The target is 2-iminobutanoate/2-iminopropanoate deaminase. The site of interest is a helical stretch of its surface, with an adjoining loop and strand, and the binder is a nanobody of 117 residues.

Target sequence: MASVVRKIISTAKAPAPLGAYSQAVLVDRTMYIAGQIGIEPSSGQLVSGGVKEEAKQAFKNLGEILKAAGCDFSNVVKTTVLMADMKDFSDMNDIYGQFFKSNCPARVSFQVAALPKGARIEIEAIAIQGPIQNVPASL

Starting nanobody: DVQLVESGGGVVQPGGSLRLSCVASGYTDGLLVIGWYRQAPGKEREKVAHILFDGDTDYADSAKGRFTISRDESKNTVYLQMNSLRPEDTAAYYCRADPFFSSPPYWGQGTLVTVSS

The predicted pose of the binder on its target:
Amino acid sequence: MASVVRKIISTAKAPAPLGAYSQAVLVDRTMYIAGQIGIEPSSGQLVSGGVKEEAKQAFKNLGEILKAAGCDFSNVVKTTVLMADMKDFSDMNDIYGQFFKSNCPARVSFQVAALPKGARIEIEAIAIQGPIQNVPASL
Amino acid sequence: DVQLVESGGGVVQPGGSLRLSCVASGYTDGLLVIGWYRQAPGKEREKVAHILFDGDTDYADSAKGRFTISRDESKNTVYLQMNSLRPEDTAAYYCRADPFFSSPPYWGQGTLVTVSS
Repeated sequence: MASVVRKIISTAKAPAPLGAYSQAVLVDRTMYIAGQIGIEPSSGQLVSGGVKEEAKQAFKNLGEILKAAGCDFSNVVKTTVLMADMKDFSDMNDIYGQFFKSNCPARVSFQVAALPKGARIEIEAIAIQGPIQNVPASL
Repeated sequence: DVQLVESGGGVVQPGGSLRLSCVASGYTDGLLVIGWYRQAPGKEREKVAHILFDGDTDYADSAKGRFTISRDESKNTVYLQMNSLRPEDTAAYYCRADPFFSSPPYWGQGTLVTVSS
């Protein structure tokens, strides 16, 4: 049996990893993407303006990592949305829906005790590299 | 599906009060949050207040101290009590529900509130 191919995905257009993690790891066609918060890559600072502005920046960071692997948001099959406060859910969902409109990924969202740098939102994703055929569910 | 029907809009003088109602029907057990948004002519729709499945509430700064959101689960109804109304509160008021599931939010058709100066 041939060995599994693992590739480290990296882009300067998303926040640099610090220490013992990668922005994403591609194993064959499955890409595991590190959690993204609303850090502006060039400044290294969390954007101001609350959960909506942080979500926009977090999705921008996610988008750059996807692009570095030849992917876009349509390649995302799973998201995990970590929130500082569930009161922000509707605002988060408005931004989320700008990036995922059809054939949406499976999603979980929940409140955590704290996020890095006091962020209001963190987004983790799994994507499948290459073309995807969407077929209707058979029930 | 969930259907949302608003009522209680009308014309009121500055300083007056109105109570808006949003009746939810259909599969309402999957809803995480229900709340109120408003849209004045030429402006973007903005959040006013919402209530989470556990009863916790949140308000926009413009609503704090004047508006109260509440829920009557026996009637599947969410209320917005609006006191000390101002001309800038004039808008179409929309009920919105966000489900736990990965799906678009549900919207009502709106009820008009006019605060005449």

Every structure here is a computed model, and every gain or loss of binding is a prediction rather than a measurement. Residues are numbered sequentially along each chain, with no antibody numbering scheme. Each candidate makes swaps in the nanobody's parent sequence, the best design so far.

At the outset, the binder's CDR2 gathers around target K87, and CDR1's L32 rests on target M86 and F89. In CDR3, R96 and D98 reach further along the helix, while framework K47 forms a salt bridge with target D91.

Consider R96Q/S103D, in CDR3, where R96 forms a salt bridge with target D94 and S103 grazes target N93. This candidate is predicted to bind worse, and its position on the target is too uncertain to read new contacts. Glutamine lacks the charge for that salt bridge, which is one plausible cost.

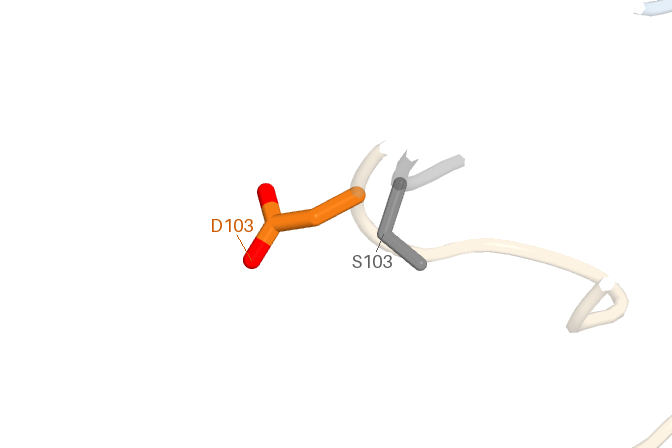
S103D laid onto the parent's pose, with the old side chain gray and the new one orange; target residues, blue in these close-ups, are too distant to appear. The close-ups each come from a single predicted structure, whose polar contacts are dashed; the description keeps to bonds found in a majority of the models.

L32A/L52Y/D56R/D58G alters CDR1 and CDR2. Both leucines lean on target M86, with L32 also reaching F89, while L52, D56 and D58 lie against target K87, D56 through a salt bridge. Grafting these swaps onto the parent loosens its predicted grip, and no dependable pose emerges. Removing two acids and adding an arginine beside a lysine probably makes a poor charge match.

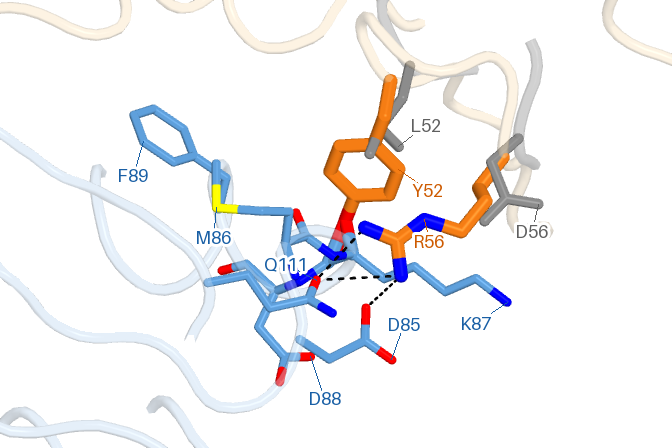
L52Y and D56R near target M86, K87, D88 and F89.

D98L/S102W returns to CDR3. D98 sits against target F89 and S90 and hydrogen-bonds to S90 and N93, whereas S102 only brushes target P105 and R107. After these swaps, the binder is expected to hold on more loosely, with no settled placement. Leucine is close to aspartate in size, but its side chain cannot make those hydrogen bonds.

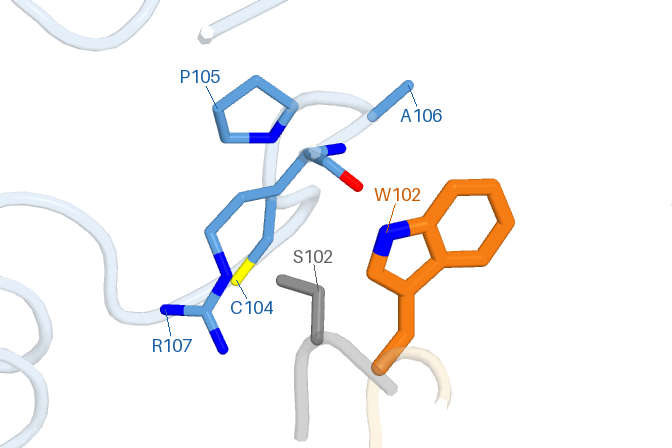
S102W laid onto the parent's pose, near target C104, P105, A106 and R107.

D98Y/S102Y puts tyrosines at the same hydrogen-bonding aspartate and lightly engaged serine. Under this pair, predicted affinity moves downward, and the pose is again unresolved. Tyrosine can hydrogen-bond, but its hydroxyl sits beyond a bulky ring and may overshoot the partners that aspartate reaches.

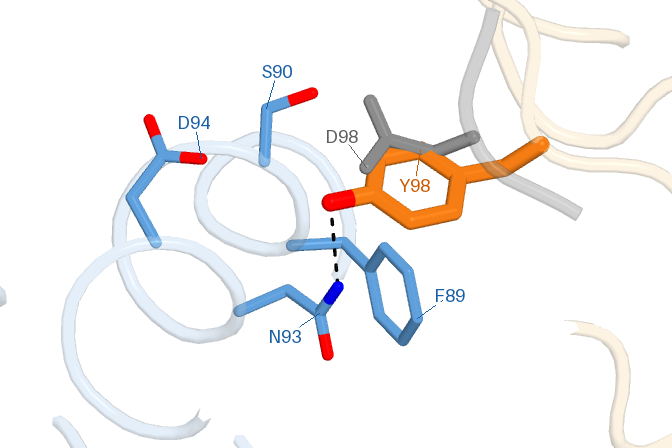
D98Y beside target F89, S90, N93 and D94.

L52A/D58R/D98K/S102T changes two neighbors of target K87, along with D98 on the helix and S102 near target P105. Taken as a whole, this candidate is predicted to bind less tightly than the parent, and the model cannot place it reliably. It trims a hydrophobic contact and reverses two charges, so several causes are possible.

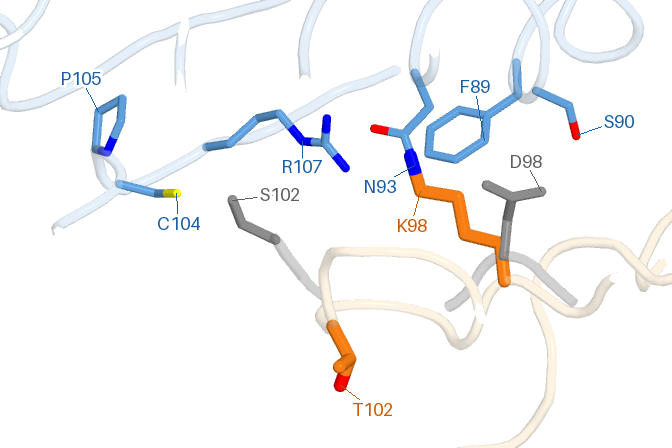
D98K and S102T laid onto the parent's pose, near target F89, S90, N93, P105 and R107.

D56E/R96Y alters the binder's side of two salt bridges, those to target K87 and D94. With both swaps in place, the binder appears to underperform the parent in the prediction, leaving no trustworthy contacts. Glutamate keeps its charge and tyrosine does not, making position 96 the likelier culprit, although the longer acid could also fit poorly.

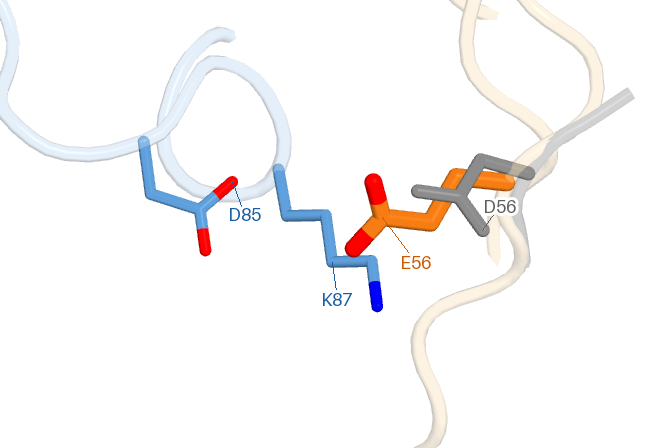
D56E laid onto the parent's pose, beside target D85 and K87.

Now consider L52F/R96H, which puts rings in place of the leucine on target M86 and K87 and the arginine paired with target D94. Predicted binding worsens, and the arrangement of the complex is uncertain. Histidine is shorter than arginine and mostly neutral, while phenylalanine may crowd the leucine's space.

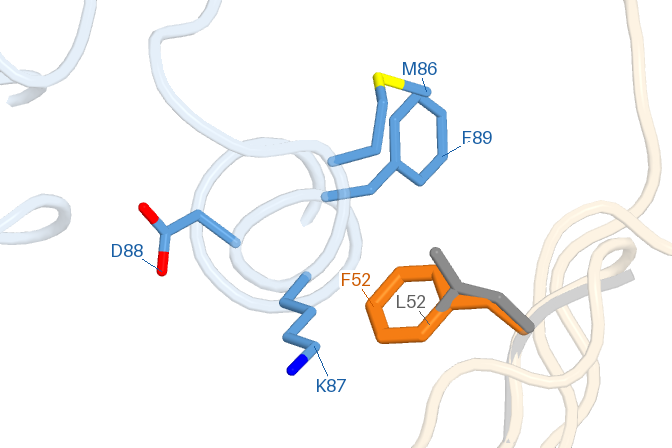
L52F laid onto the parent's pose, near target M86, K87, D88 and F89.

R96L/D98P replaces both charged CDR3 residues facing the helix, the partners of target D94, S90 and N93. Grafting in this pair weakens the modelled grip and yields no reliable pose. Neither new side chain can supply the polar bonds, and proline may also reshape the loop.

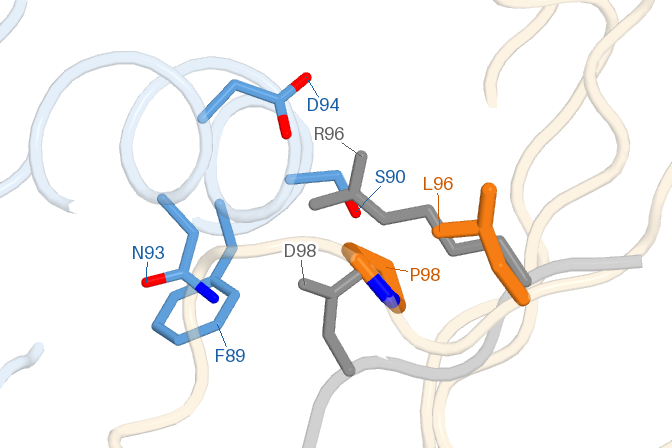
R96L and D98P laid onto the parent's pose, near target F89, S90, N93 and D94.

P99L/F100W moves along CDR3, where P99 skims target F89 and the binder's F100 skims target R107. After these swaps, the binder is predicted to hold on more tightly, and this candidate becomes the parent. L99 still makes only slight contact with F89, but W100 now settles against target M86. A large indole covering a hydrophobic methionine is a likely source of the gain, though the swaps are not tested separately.

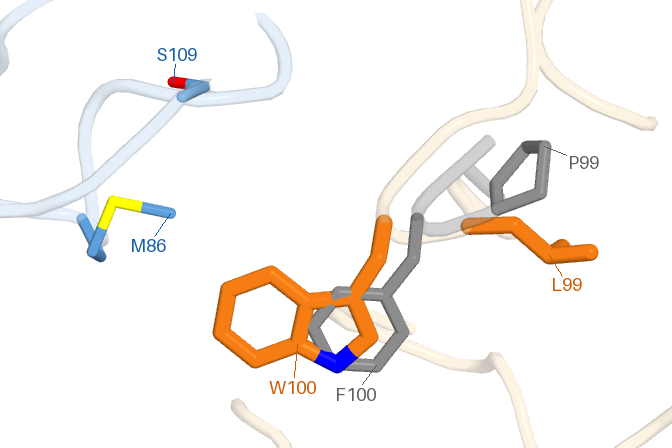
P99L and F100W with target M86 and S109.

L32I/D98N/S103F/P105Q touches the leucine on target M86 and F89, the aspartate bonded to target S90 and N93, and two more CDR3 residues. Of these, S103 now hydrogen-bonds to target N93 through its backbone, and the binder's P105 grazes that same asparagine. Under these swaps, predicted affinity falls sharply and no clear pose remains. Phenylalanine may be too bulky at 103, or asparagine may miss the charge of D98.

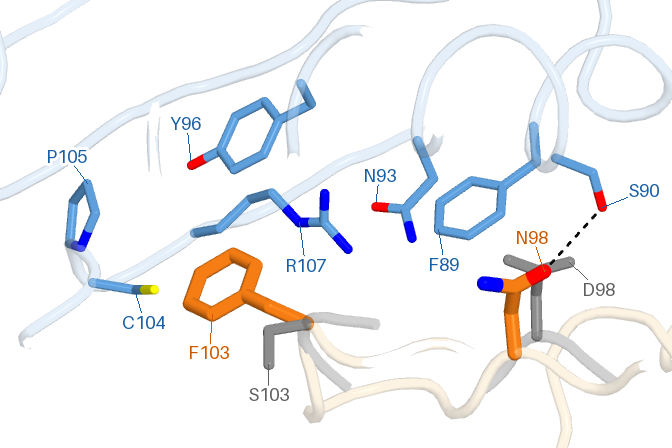
D98N and S103F near target F89, S90, N93, Y96 and R107.

V33S/D98E changes a CDR1 valine in light contact with target S90 and lengthens the acid bonded to target S90 and N93. This candidate is expected to bind far less tightly than the parent, and it cannot be placed with confidence. Since the charge is kept, exact reach may matter at 98, although losing the valine could also unsettle the binder.

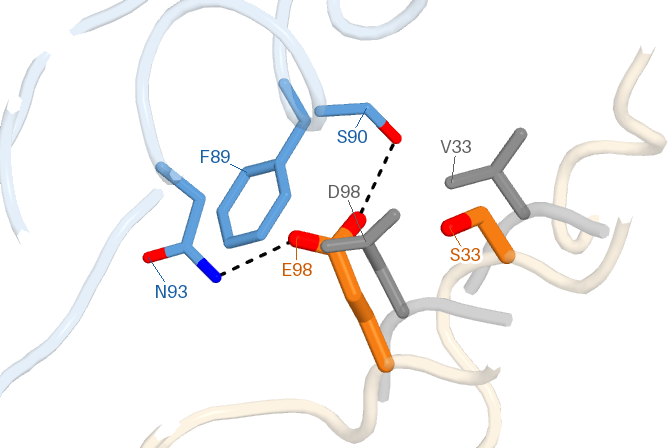
V33S and D98E near target F89, S90 and N93.

H50E/D58Q changes two CDR2 residues lying against target K87. With these in place, the binder is predicted to outbind the parent, and both are carried forward. E50 hydrogen-bonds to target S90, and Q58 to the backbone of K87. Binder Y37 and K47 also gain bonds to S90, while D98 loses its own. The gain probably comes from this rearranged polar network, which keeps an acid in CDR2 for the one removed.

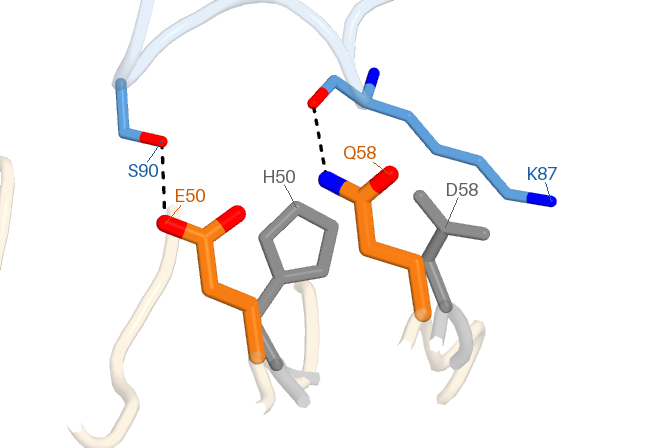
H50E and D58Q with target K87 and S90.

Next consider R96Y/L99D. In this parent, R96 lies against target S90, bonds to its backbone and keeps the salt bridge to D94, while L99 brushes target F89 and R107. Predicted binding becomes much worse, with no credible pose. Losing the arginine's several contacts is a likely cause, and an acid near the ring of F89 may add to the cost.

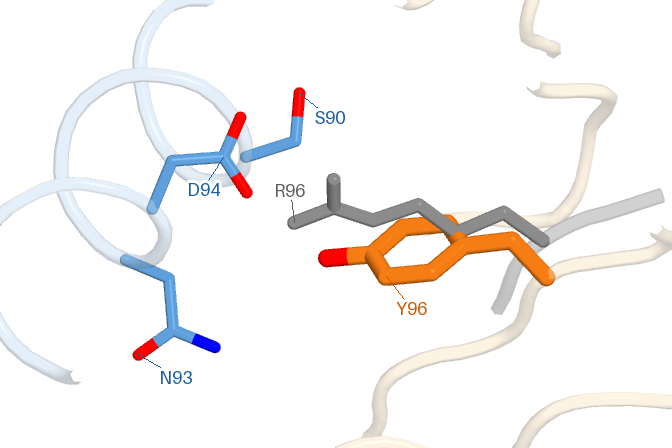
R96Y beside target S90, N93 and D94.

D98W/S103N enlarges two residues that hydrogen-bond to target N93, with D98 also resting on target F89 and S90. Grafting them onto the parent greatly loosens its predicted grip and leaves its placement uncertain. Tryptophan probably cannot fit where a short acid serves, and asparagine may add crowding.

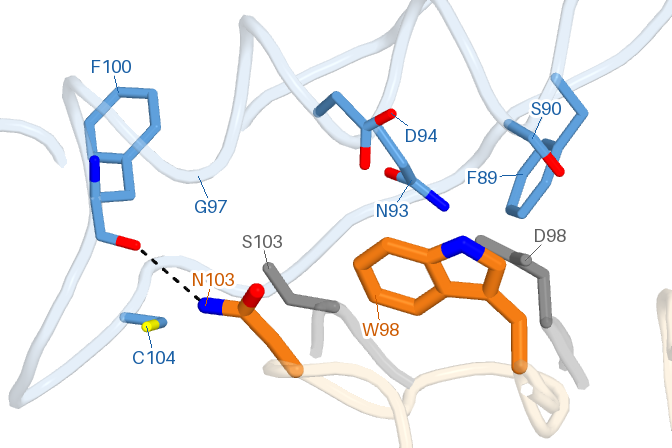
D98W and S103N near target F89, S90, N93 and D94.

I34T/S103G pairs a CDR1 position that has no steady target contact with the serine whose backbone bonds to target N93. After these swaps, the binder is expected to hold on more tightly, giving a new parent. G103 keeps the backbone bond, T34 makes no lasting contact, and binder Y37 loses its bond to target S90. The contacts do not explain the gain, though glycine may let the loop turn more easily.

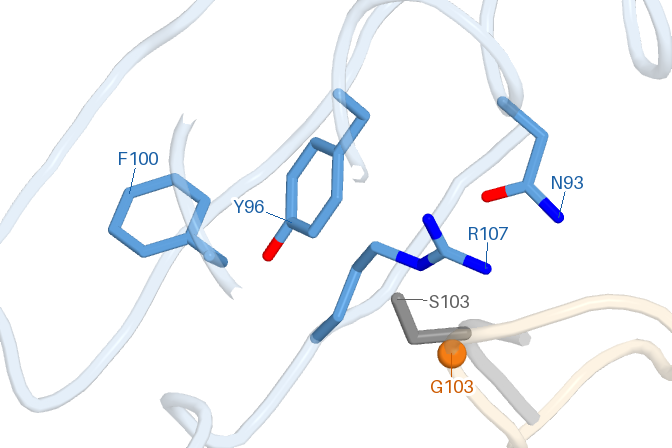
S103G near target N93, Y96, F100 and R107.

L31I/L99P changes a CDR1 leucine with no lasting target contact and restores proline where L99 skims target F89 and R107. Under this pair, predicted affinity moves downward. Both positions keep much the same contacts, but binder W100 leaves target M86, and a backbone bond to target R107 passes from binder S102 to F101. A shift in CDR3 that costs the tryptophan its seat could explain the decline.

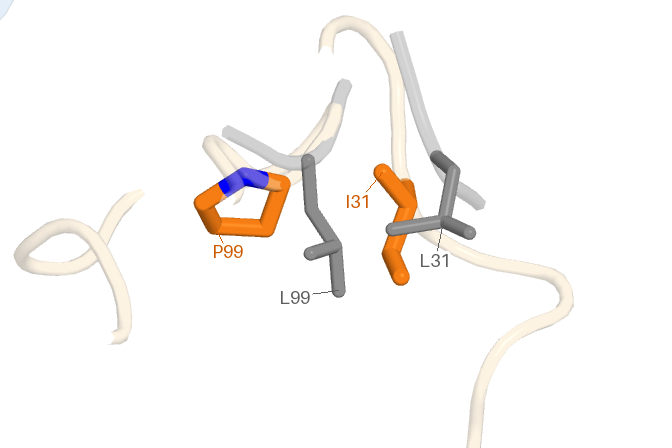
L31I and L99P, with no target residue close enough to be drawn.

L31I/L32A/L99P/F101H repeats those two swaps and adds two more, at L32, which rests on target M86 and F89, and at F101, which has no steady target contact in the parent. Taken together, the four are predicted to bind more tightly than the parent, and all are kept. A32 touches only F89, I31 remains without steady contact, and W100 now covers both M86 and F89. The backbones of P99, W100 and H101 all hydrogen-bond to target R107. Binder S102 trades its bond to R107 for one to target Y96, and D56 lies less closely against target K87.

Because L31I/L99P alone is unfavorable, L32A/F101H makes the difference in this setting. The smaller alanine may leave room for the tryptophan and let CDR3 settle along R107. L32A also appeared in an earlier losing candidate, but with disruptive CDR2 swaps and without W100.

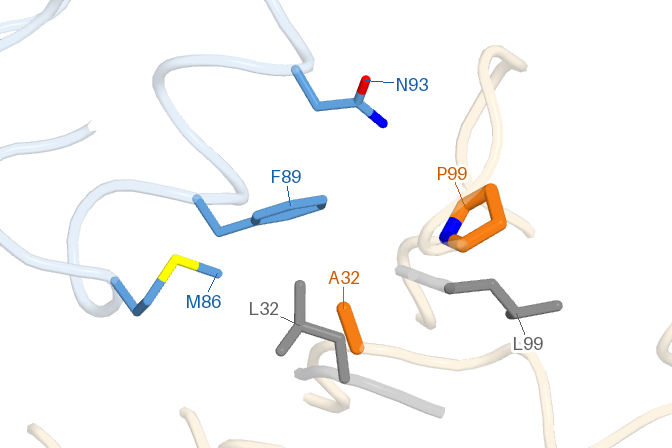
L32A and L99P near target M86, F89 and N93.

This candidate is the best overall. It carries L31I/L32A/I34T/H50E/D58Q/F100W/F101H/S103G, with position 99 back at proline. It is predicted to bind far better than the starting nanobody, although confidence in its modelled interface is only moderate.

Final nanobody: DVQLVESGGGVVQPGGSLRLSCVASGYTDGIAVTGWYRQAPGKEREKVAEILFDGDTQYADSAKGRFTISRDESKNTVYLQMNSLRPEDTAAYYCRADPWHSGPPYWGQGTLVTVSS

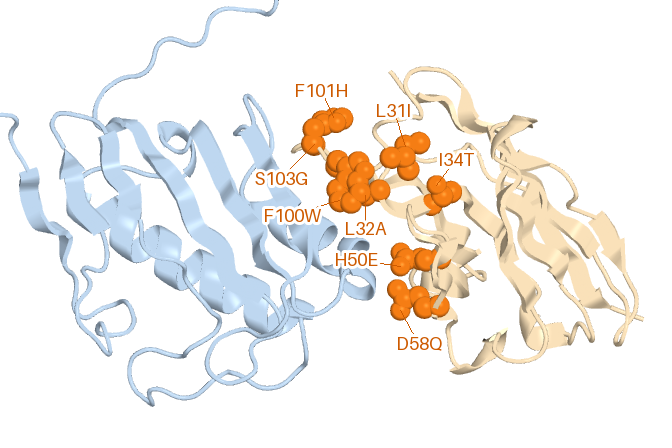
The final complex, with the target pale blue, the binder pale orange and side chains that differ from the start shown as orange spheres.

For this target, the predictions favor hydrophobic cover on M86 and F89, supplied by a large aromatic at binder position 100, leucine at 52, and the smaller A32 and V33. They also favor matched charges along the helix, with binder D56 facing target K87, binder K47 facing D91 and binder R96 facing D94. Binder E50 and Q58 add hydrogen bonds to target S90 and the K87 backbone, and the short acid D98 bonds to target N93. Beyond these, the CDR3 backbone at 99 to 101 engages target R107, while small residues at 102 and 103 reach target Y96, the P105 backbone and N93.

The predictions disfavor replacing binder R96 or D98, adding positive charge near target K87, changing L52, and putting bulky side chains at 102 or 103. Every candidate that does so fares worse, though always with other swaps present, so these warnings rest on recurring patterns rather than isolated effects.